# Mutating a minibinder against an HxlR-type HTH protein

The target is an HTH hxlR-type domain-containing protein from Actinomycetes.

Target sequence: MGGYGQFCAVARALEILGERWTLLVVRELLLGERQFNDIRRGIPRISKTMLSARLKTLEKHDIVSRQDGGYRLTDAGNDLAGVVRELGGWAMRWNRRELGPDDLDASALVWDIRRRIVPEALPARRTVVQLRFREPDTAVFYLYVRRPTVTLCPEDIGLPVALTVDADLGALTRYWIGDLGWAQLVRSGAVELTGPSALRRAFPTWFSGYVLRDAS

Starting binder: DEVSYLVGEARLGDYRLEVEYLEESDSLTLIIMDGSDILARARLDLETGEMEFKMINEPPDYDTPDGITEEELKELAKKIIEAPEDENPERF

In silico complex, binder last:
Amino acid sequence: MGGYGQFCAVARALEILGERWTLLVVRELLLGERQFNDIRRGIPRISKTMLSARLKTLEKHDIVSRQDGGYRLTDAGNDLAGVVRELGGWAMRWNRRELGPDDLDASALVWDIRRRIVPEALPARRTVVQLRFREPDTAVFYLYVRRPTVTLCPEDIGLPVALTVDADLGALTRYWIGDLGWAQLVRSGAVELTGPSALRRAFPTWFSGYVLRDAS
Amino acid sequence: DEVSYLVGEARLGDYRLEVEYLEESDSLTLIIMDGSDILARARLDLETGEMEFKMINEPPDYDTPDGITEEELKELAKKIIEAPEDENPERF
């Protein structure tokens, strides 16, 4: 990795941060993920080998440290929060485009939904939700819900399903990022819920939604 | 159609374990969780005594010798599911 051969501070920063995936790994740690498997789930296209390599590089440069069987950002790592936020803001202003198939990832969406919960809104009784995506590709996920947590399982674990959510992946993604409202999804049939009416009404209140920092 | 009940829970380090009784199939399902993911499940058919074990996700220590193995998780599941009746009061 010989570097850029420059004294420019941006060039020096890119010697650490400029590899593919690196800033997404930092993003996951900024969101509070500490375990390898949780970090990987937030970046579903990264290989295990690549994630390991990125974490080792970040560790070598004191951006990340191992603590208590997991990973944590150092002070230097936490200072990257502004960098990541500004990248997102820039992309929202200057690289805004309609979502195509390459932008849609059911696993990434469900993982993001699962980690942005409103703990006090979750049912106290164990509640299993089946999320079924019918377009553009079929996929099925299970949310194991019991206050104060939601646990994601990509497989049927054989517990009774209380609520089934059938959704178009693109439409649910647009809802999640704030482009469509929940009532709009349900009226159009882009999301269909099957189960007790109380659970159907409560389901969207369990999640705080996708939040980007406002440009200030 | 099938109803399940939480009949036991425990913690082992960073792992959380829950046991559900499934009424119609007369079985116990143990779920081993690591924070946000289900790592493994075990199912015990109470009539036959047969246990199924399935790893769902890799342990959090994927590349270290200190990580818990599939065999260790299976043994833990066996101990929890086969625990004395006073730890599973709904068992008959």
């Amino acid at each position: 990795m010989g570097g850029y051969g420059q004294f420019c501070a941006v060039a020096r920063a890119l010697e650490i941060l400029g590899e593919r995936w690196t800033l997404l790994v930092v993003r996951e740690l900024l969101l509070g993920e500490r375990q390898f498997n949780d970090i990987r789930r937030g970046i579903p296209r990264i290989s295990k080998t690549m994630l390991s390599a990125r974490l080792k590089t970040l560790e070598k440069h004191d951006i990340v440290s191992r603590q208590d069987g997991g990973y944590r950002l150092t002070d230097a790592g936490n200072d990257l929060a502004g960098v990541v936020r500004e990248l997102g803001g820039w992309a929202m202003r200057w690289n805004r485009r309609e979502l195509g198939p390459d932008d849609l990832d059911a696993s990434a969406l469900v993982w993001d939904i699962r980690r942005r919960i409103v703990p006090e809104a979750l049912p106290a009784r164990r509640t299993v939700v089946q999320l079924r995506f019918r377009e553009p590709d079929t996929a099925v996920f299970y949310l194991y819900v019991r206050r104060p947590t939601v646990t994601l399982c990509p497989e049927d674990i054989g517990l009774p399903v209380a609520l089934t959510v059938d959704a178009d992946l693109g439409a649910l993604t647009r809802y999640w990022i704030g482009d469509l409202g929940w009532a709009q999804l349900v009226r159009s049939g882009a999301v269909e819920l099957t189960g007790p009416s109380a659970l159907r009404r409560a389901f969207p209140t369990w999640f705080s939604g996708y939040v980007l920092r406002d440009a200030s | 159609d099938e109803v399940s009940y939480l009949v036991g829970e425990a913690r082992l380090g960073d792992y959380r374990l829950e046991v559900e009784y499934l009424e119609e199939s007369d079985s116990l399902t143990l779920i081993i969780m690591d924070g946000s993911d289900i790592l493994a499940r075990a199912r015990l058919d109470l009539e036959t005594g047969e246990m199924e074990f399935k790893m769902i996700n890799e342990p959090p220590d994927y590349d270290t010798p200190d990580g818990i193995t599939e065999e260790e998780l299976k043994e833990l599941a066996k101990k929890i599911i086969e625990a004395p009746e006073d730890e599973n009061p709904e068992r008959f």

All structures and outcomes here are computed rather than measured, with each effect drawn from a comparison of predicted interfaces.

## Met33→Phe

Met33, on the binder's third strand, rests against target Tyr144 and Thr151. Introduced into the binder, Met33→Phe improves the predicted affinity, and this variant becomes the parent for further mutations.

Phe33 keeps only the Thr151 contact, and binder Glu20 loses its salt bridge to target Arg126. A rigid ring may fit this spot better, though the contacts alone don't explain the gain.

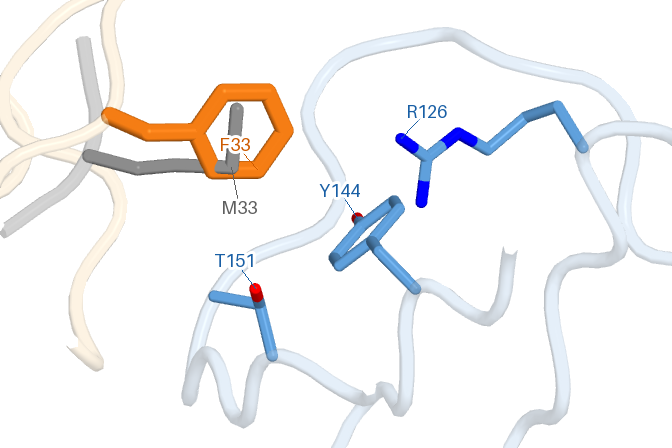
Met33→Phe, with the old side chain gray, the new one orange, and target Arg126, Tyr144 and Thr151 blue. Each close-up shows one of several predicted models, with close polar atoms joined by dashes; some don't hold up in repeat predictions, and the text doesn't count them.

## Lys54→His

Binder Lys54, on strand 5, forms a salt bridge with target Glu155. When Lys54→His is introduced into the parent, modelled binding is essentially unchanged.

His54 hydrogen-bonds to the same glutamate, so one polar contact seems to replace another. The parent keeps lysine.

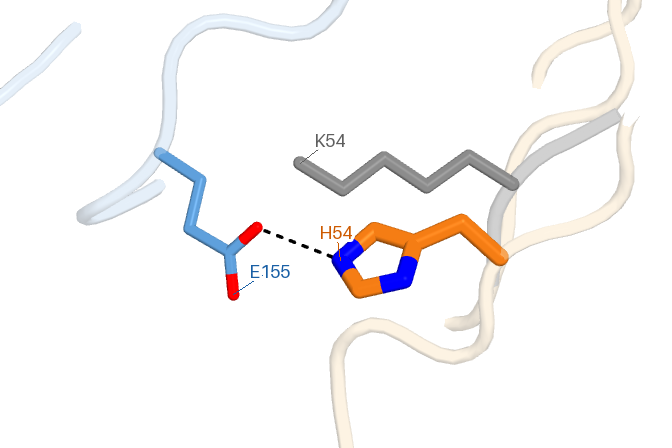
Lys54→His beside target Glu155.

## Gly35→Arg + Ser36→Arg + Arg41→Tyr

In a binder loop, Gly35 has no stable partner, while Ser36 hydrogen-bonds to target Asp38 and touches Trp111. Binder Arg41, on strand 4, lies against target Ile157. The combination is a predicted gain for binding and is carried forward.

Arg36 forms a salt bridge with target Glu33 and lies against Trp111 and the like-charged Arg114. Arg35 grazes target Gln35, and Tyr41 stays on Ile157. The longer reach of Arg36 is a plausible contributor, but its share isn't isolated.

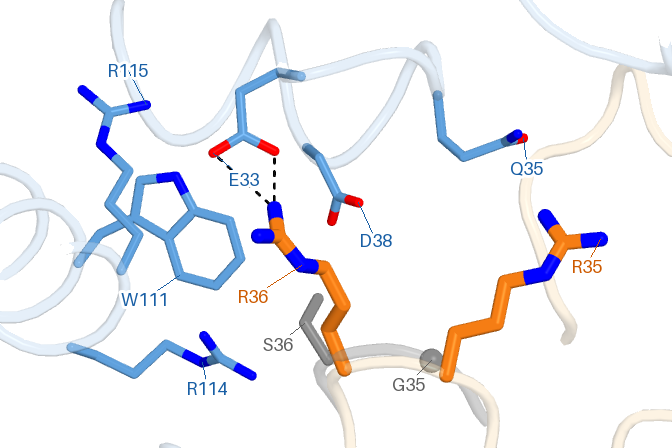
Ser36→Arg and Gly35→Arg near target Glu33, Gln35, Asp38, Trp111 and Arg114.

## Leu22→Val + Phe33→Lys + Arg36→Ser

Binder Leu22, on strand 2, touches target Leu159, Phe33 meets Thr151, and Arg36 engages Glu33, Trp111 and Arg114. This variant is predicted to be a weaker binder than the parent.

Val22 shifts to target Pro160, Lys33 brings positive charge near Arg126, and Ser36 makes only a hydrogen bond to Asp38. Lost packing, repulsion and the missing Glu33 salt bridge could each contribute.

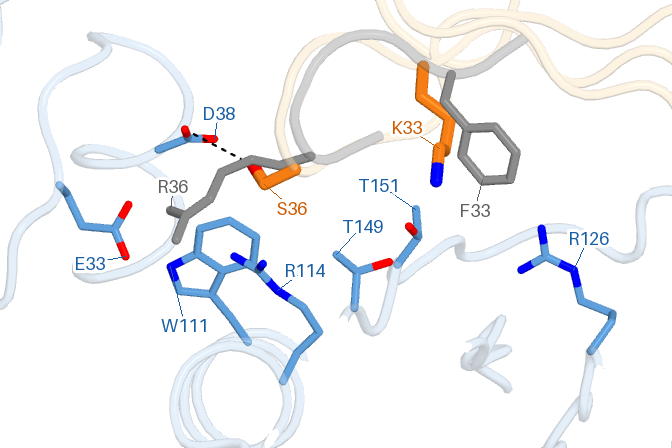
Arg36→Ser and Phe33→Lys with target Glu33, Asp38, Trp111, Arg126 and Thr151.

## Asp63→Pro

Binder loop residue Asp63 has no lasting target contact in the parent. For the Asp63→Pro variant, we'd expect binding on par with the parent's.

Proline finds no partner either, which probably explains the indifference. Asp63 stays.

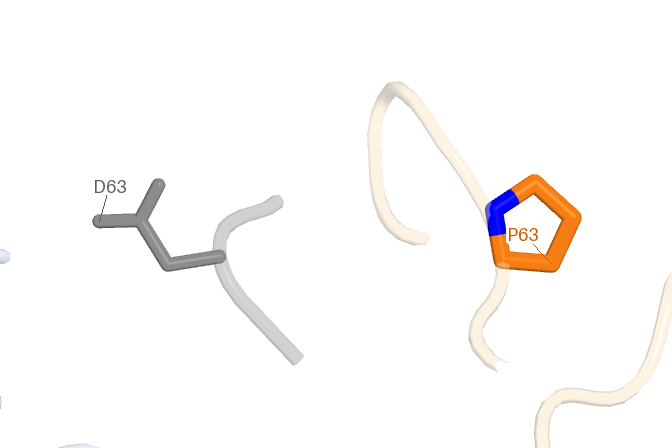
Asp63→Pro, with the old binder overlaid on the new pose and no target residue near enough to draw.

## Phe33→Tyr

This mutation adds a hydroxyl to the binder ring that sits on target Thr151. Computed for Phe33→Tyr: weaker binding to the target.

Tyr33 still meets Thr151, and binder Glu20 regains its salt bridge to Arg126, so the contacts show no obvious cause. With methionine also behind phenylalanine, the site may prefer a wholly nonpolar ring.

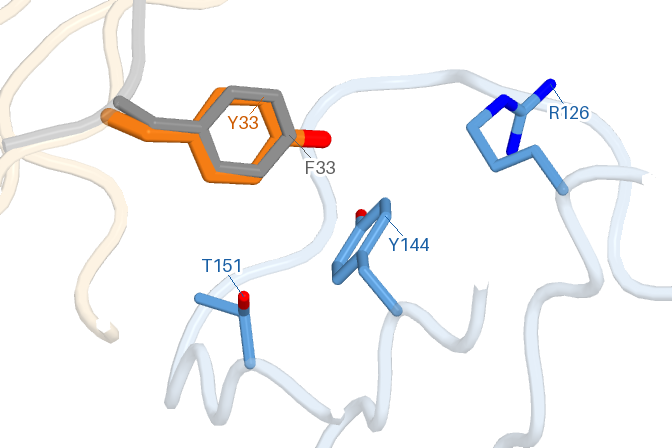
Phe33→Tyr among target Arg126, Tyr144 and Thr151.

## Leu22→Ile + Phe33→Tyr + Ile56→Glu

Binder Leu22, Phe33 and loop residue Ile56 touch target Leu159, Thr151 and Glu155, respectively. Together, these mutations compromise the predicted affinity.

Ile22 retains Leu159, and Tyr33 adds a hydrogen bond to target Arg126. Glu56 reaches target Cys153 but puts a negative charge beside Glu155. That repulsion may hurt, although Tyr33 is already unfavorable alone.

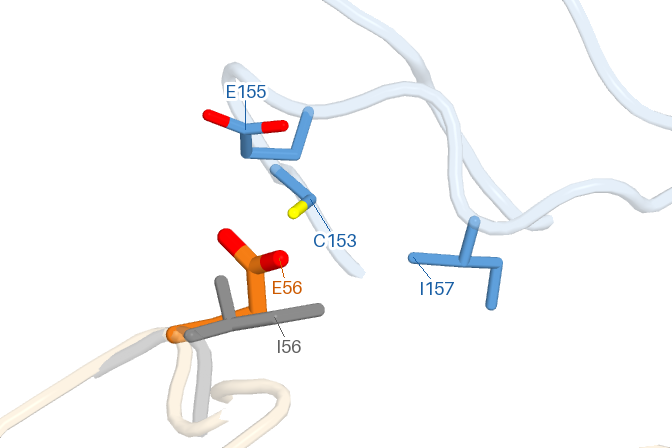
Ile56→Glu near target Cys153, Glu155 and Ile157.

## Leu22→Asp

Here binder Leu22, which leans on target Leu159, changes alone. When Leu22→Asp enters the parent, predicted binding is greatly weakened.

Asp22 only skims target Gly158 and Pro160, and binder Glu2 loses contact with Pro160. A short, charged side chain is probably a poor partner for this nonpolar stretch of loop.

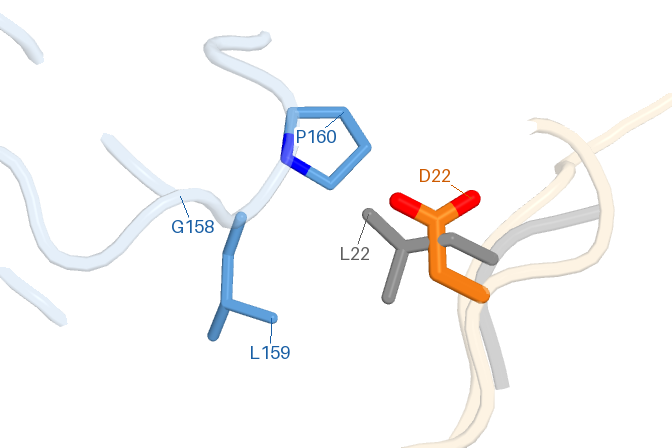
Leu22→Asp beside target Gly158, Leu159 and Pro160.

## Glu20→Ala

Binder Glu20, on strand 2, lies against target Arg126 and Leu159. Glu20→Ala is a computed loss for binding.

Alanine hardly reaches either residue. New hydrogen bonds, from binder Ser4 to Arg126 and binder Glu18 to target Tyr144, don't compensate, suggesting that glutamate's length matters for packing.

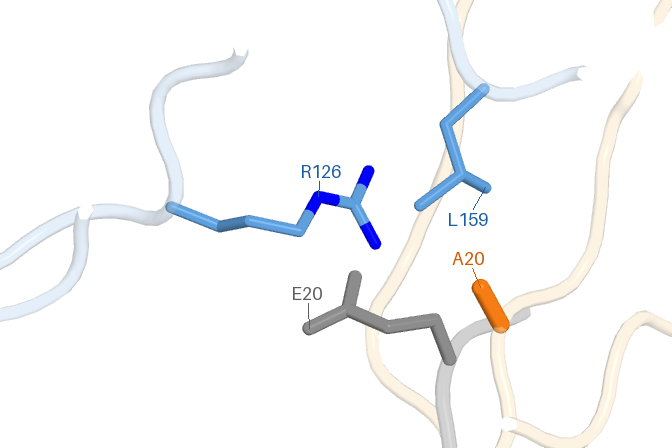
Glu20→Ala with target Arg126 and Leu159.

## Glu9→Ala + Glu20→Met + Phe33→Leu

Binder Glu9, on strand 1, forms a salt bridge with target Arg146. Glu20 contacts Arg126 and Leu159, and Phe33 contacts Thr151. This variant is predicted to be a far weaker binder than the parent.

It cannot be placed reliably on the target, so its contacts are unknown. Removing acidic groups that face arginines is a possible cause, as is losing the ring.

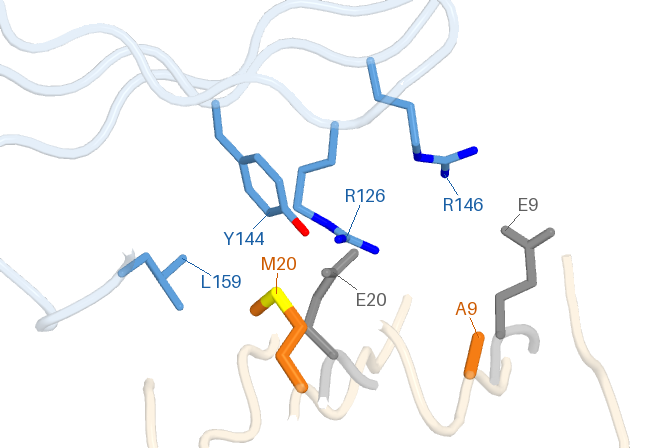
Glu20→Met and Glu9→Ala with target Arg126, Tyr144, Arg146 and Leu159.

## Leu6→Glu

Binder Leu6, on strand 1, just brushes target Arg146. For the Leu6→Glu variant, we'd expect much weaker binding than the parent's.

Glu6 forms salt bridges with target Arg126 and Arg146, so the contacts don't account for the loss. Perhaps another acid crowds binder Glu9, Glu18 and Glu20, or leucine supports the sheet.

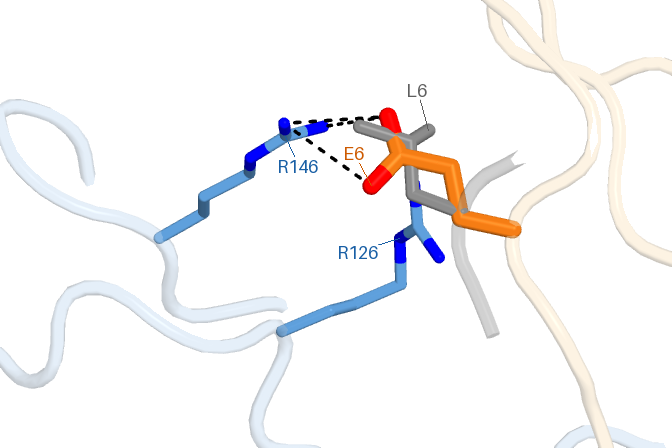
Leu6→Glu facing target Arg126 and Arg146.

## Thr29→Ile + Asp34→Val + Glu52→Asp

Binder Thr29, on strand 3, touches target Leu159. Asp34 on the same strand and Glu52 on strand 5 have no consistent target contact. Computed for this combination: tighter binding, making it the new parent.

Ile29 stays on Leu159 as binder Leu22 loses that contact, and Val34 and Asp52 remain unengaged. Replacing a hydroxyl with hydrocarbon should suit a leucine neighbor, but none of these mutations is tested alone.

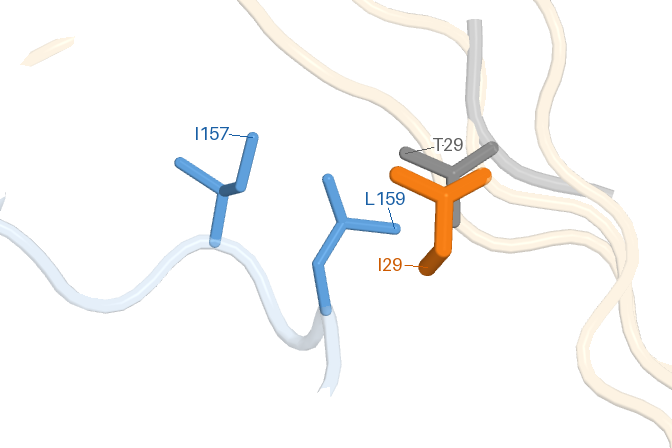
Thr29→Ile beside target Ile157 and Leu159.

## Asp86→Glu

Asp86 sits in a binder loop without a regular target partner. With Asp86→Glu introduced, the predicted affinity is conserved.

The longer acid doesn't engage the target either, and the parent stands.

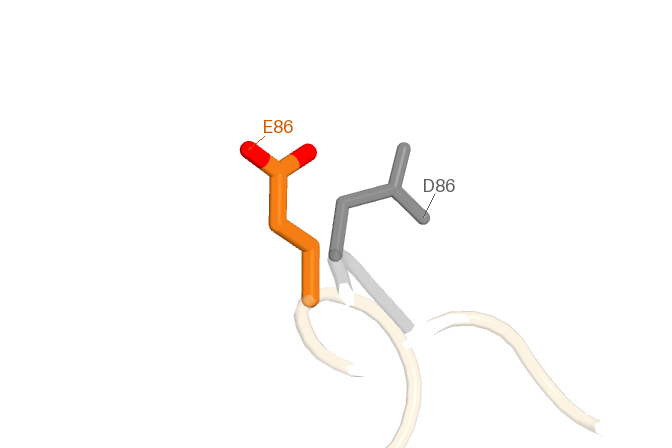
Asp86→Glu, with no target residue close enough to show.

## Pro60→Lys

Pro60, also in a binder loop, makes no persistent contact with the target. When Pro60→Lys is introduced into the parent, modelled binding improves, and the mutation is kept.

Lys60 gains no stable partner, and binder Ile56 loses contact with target Glu155. The contacts leave this gain unexplained, though loop flexibility or overall charge may be involved.

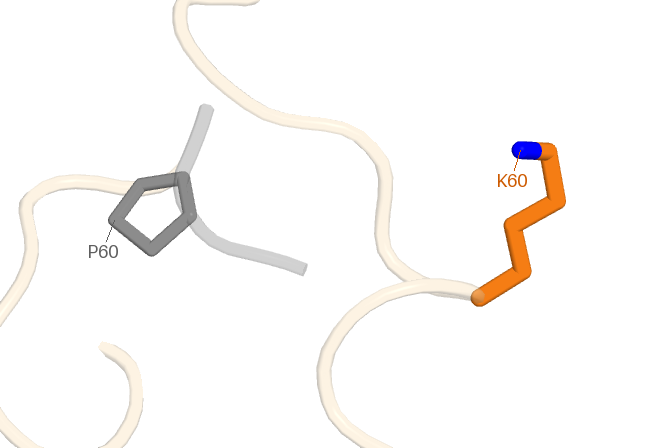
Pro60→Lys, with the old binder superimposed on the new pose and no target residue within drawing range.

## Glu18→Lys + Glu20→Asp + Ile31→Met

Binder Glu18, on strand 2, forms salt bridges with target Arg126 and Arg146. Glu20 touches Arg126 and Leu159, and Ile31, on strand 3, meets target Ile157. The combination is a large predicted loss for binding.

Lys18 gives up those bridges and puts positive charge near Arg146. Asp20 pairs with Arg126, and Met31 spans Ile157 and Leu159. The charge reversal is the likeliest cause, though it is not isolated.

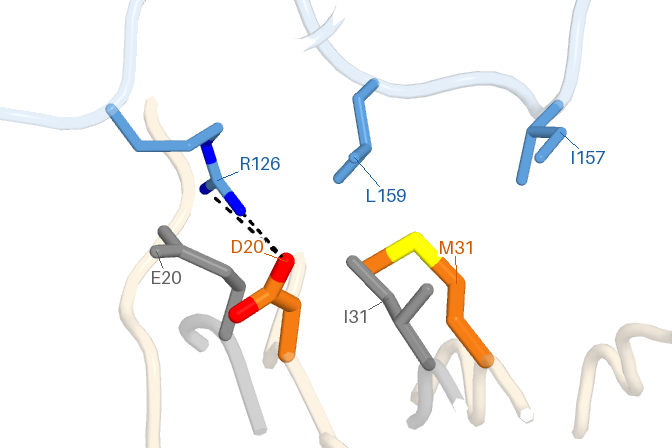
Ile31→Met and Glu20→Asp near target Arg126, Ile157 and Leu159.

## Ile38→Met + Arg43→Thr + Asp61→Thr

On binder strand 4, Ile38 nestles among target Tyr144, Thr151, Cys153 and Ile157, while Arg43 grazes Gly158. The backbone of binder loop residue Asp61 hydrogen-bonds to target Asn37. In predicted binding, this variant is no different from the parent, which is retained.

Met38 keeps Tyr144 and Ile157, Thr43 brushes Ile157, and Thr61 loses the hydrogen bond. New packing between binder Ile29 and Ile157 may offset the losses.

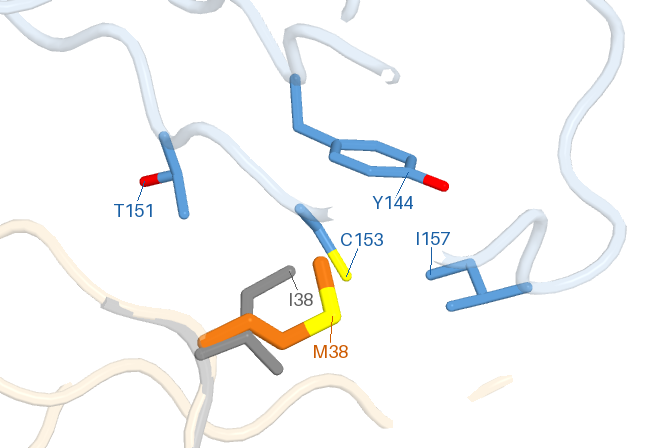
Ile38→Met among target Tyr144, Thr151, Cys153 and Ile157.

## The resulting design

The best design carries Thr29→Ile + Met33→Phe + Asp34→Val + Gly35→Arg + Ser36→Arg + Arg41→Tyr + Glu52→Asp + Pro60→Lys. It is predicted to bind far better than the starting binder, through a confidently modelled interface.

Final binder: DEVSYLVGEARLGDYRLEVEYLEESDSLILIIFVRRDILAYARLDLETGEMDFKMINEPKDYDTPDGITEEELKELAKKIIEAPEDENPERF

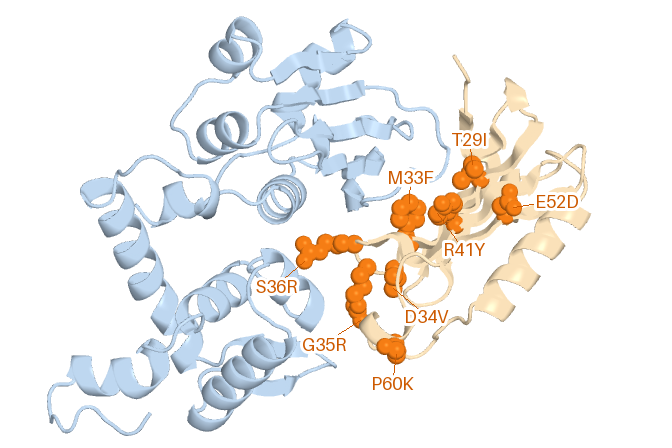
The final complex, with the target pale blue, the binder pale orange and the mutated side chains as orange spheres.

## What this target wants from a binder

The predictions favor nonpolar side chains against the target loop from Ile157 to Pro160, supplied here by binder Leu22, Ile29, Ile31 and the ring of Tyr41. Beside target Thr151, phenylalanine is the best residue tried at binder position 33, with Ile38 packing nearby.

Opposite target Arg126 and Arg146, they favor keeping binder Glu9 and Glu18 for salt bridges and Glu20 for its reach, although only Glu20 is tested alone. Arginine appears to suit binder position 36, where it ends up pairing with target Glu33 and Asp38 and resting on Trp111. Lysine is preferred to proline at binder position 60, for unclear reasons.

The predictions disfavor aspartate at binder position 22, glutamate at 6, alanine at 20 and tyrosine at 33. Combined mutations also argue against lysine at 18 or 33, near the target's arginines. An added salt bridge is not enough to justify a mutation, since several variants gain one to Arg126 and still have weaker predicted binding.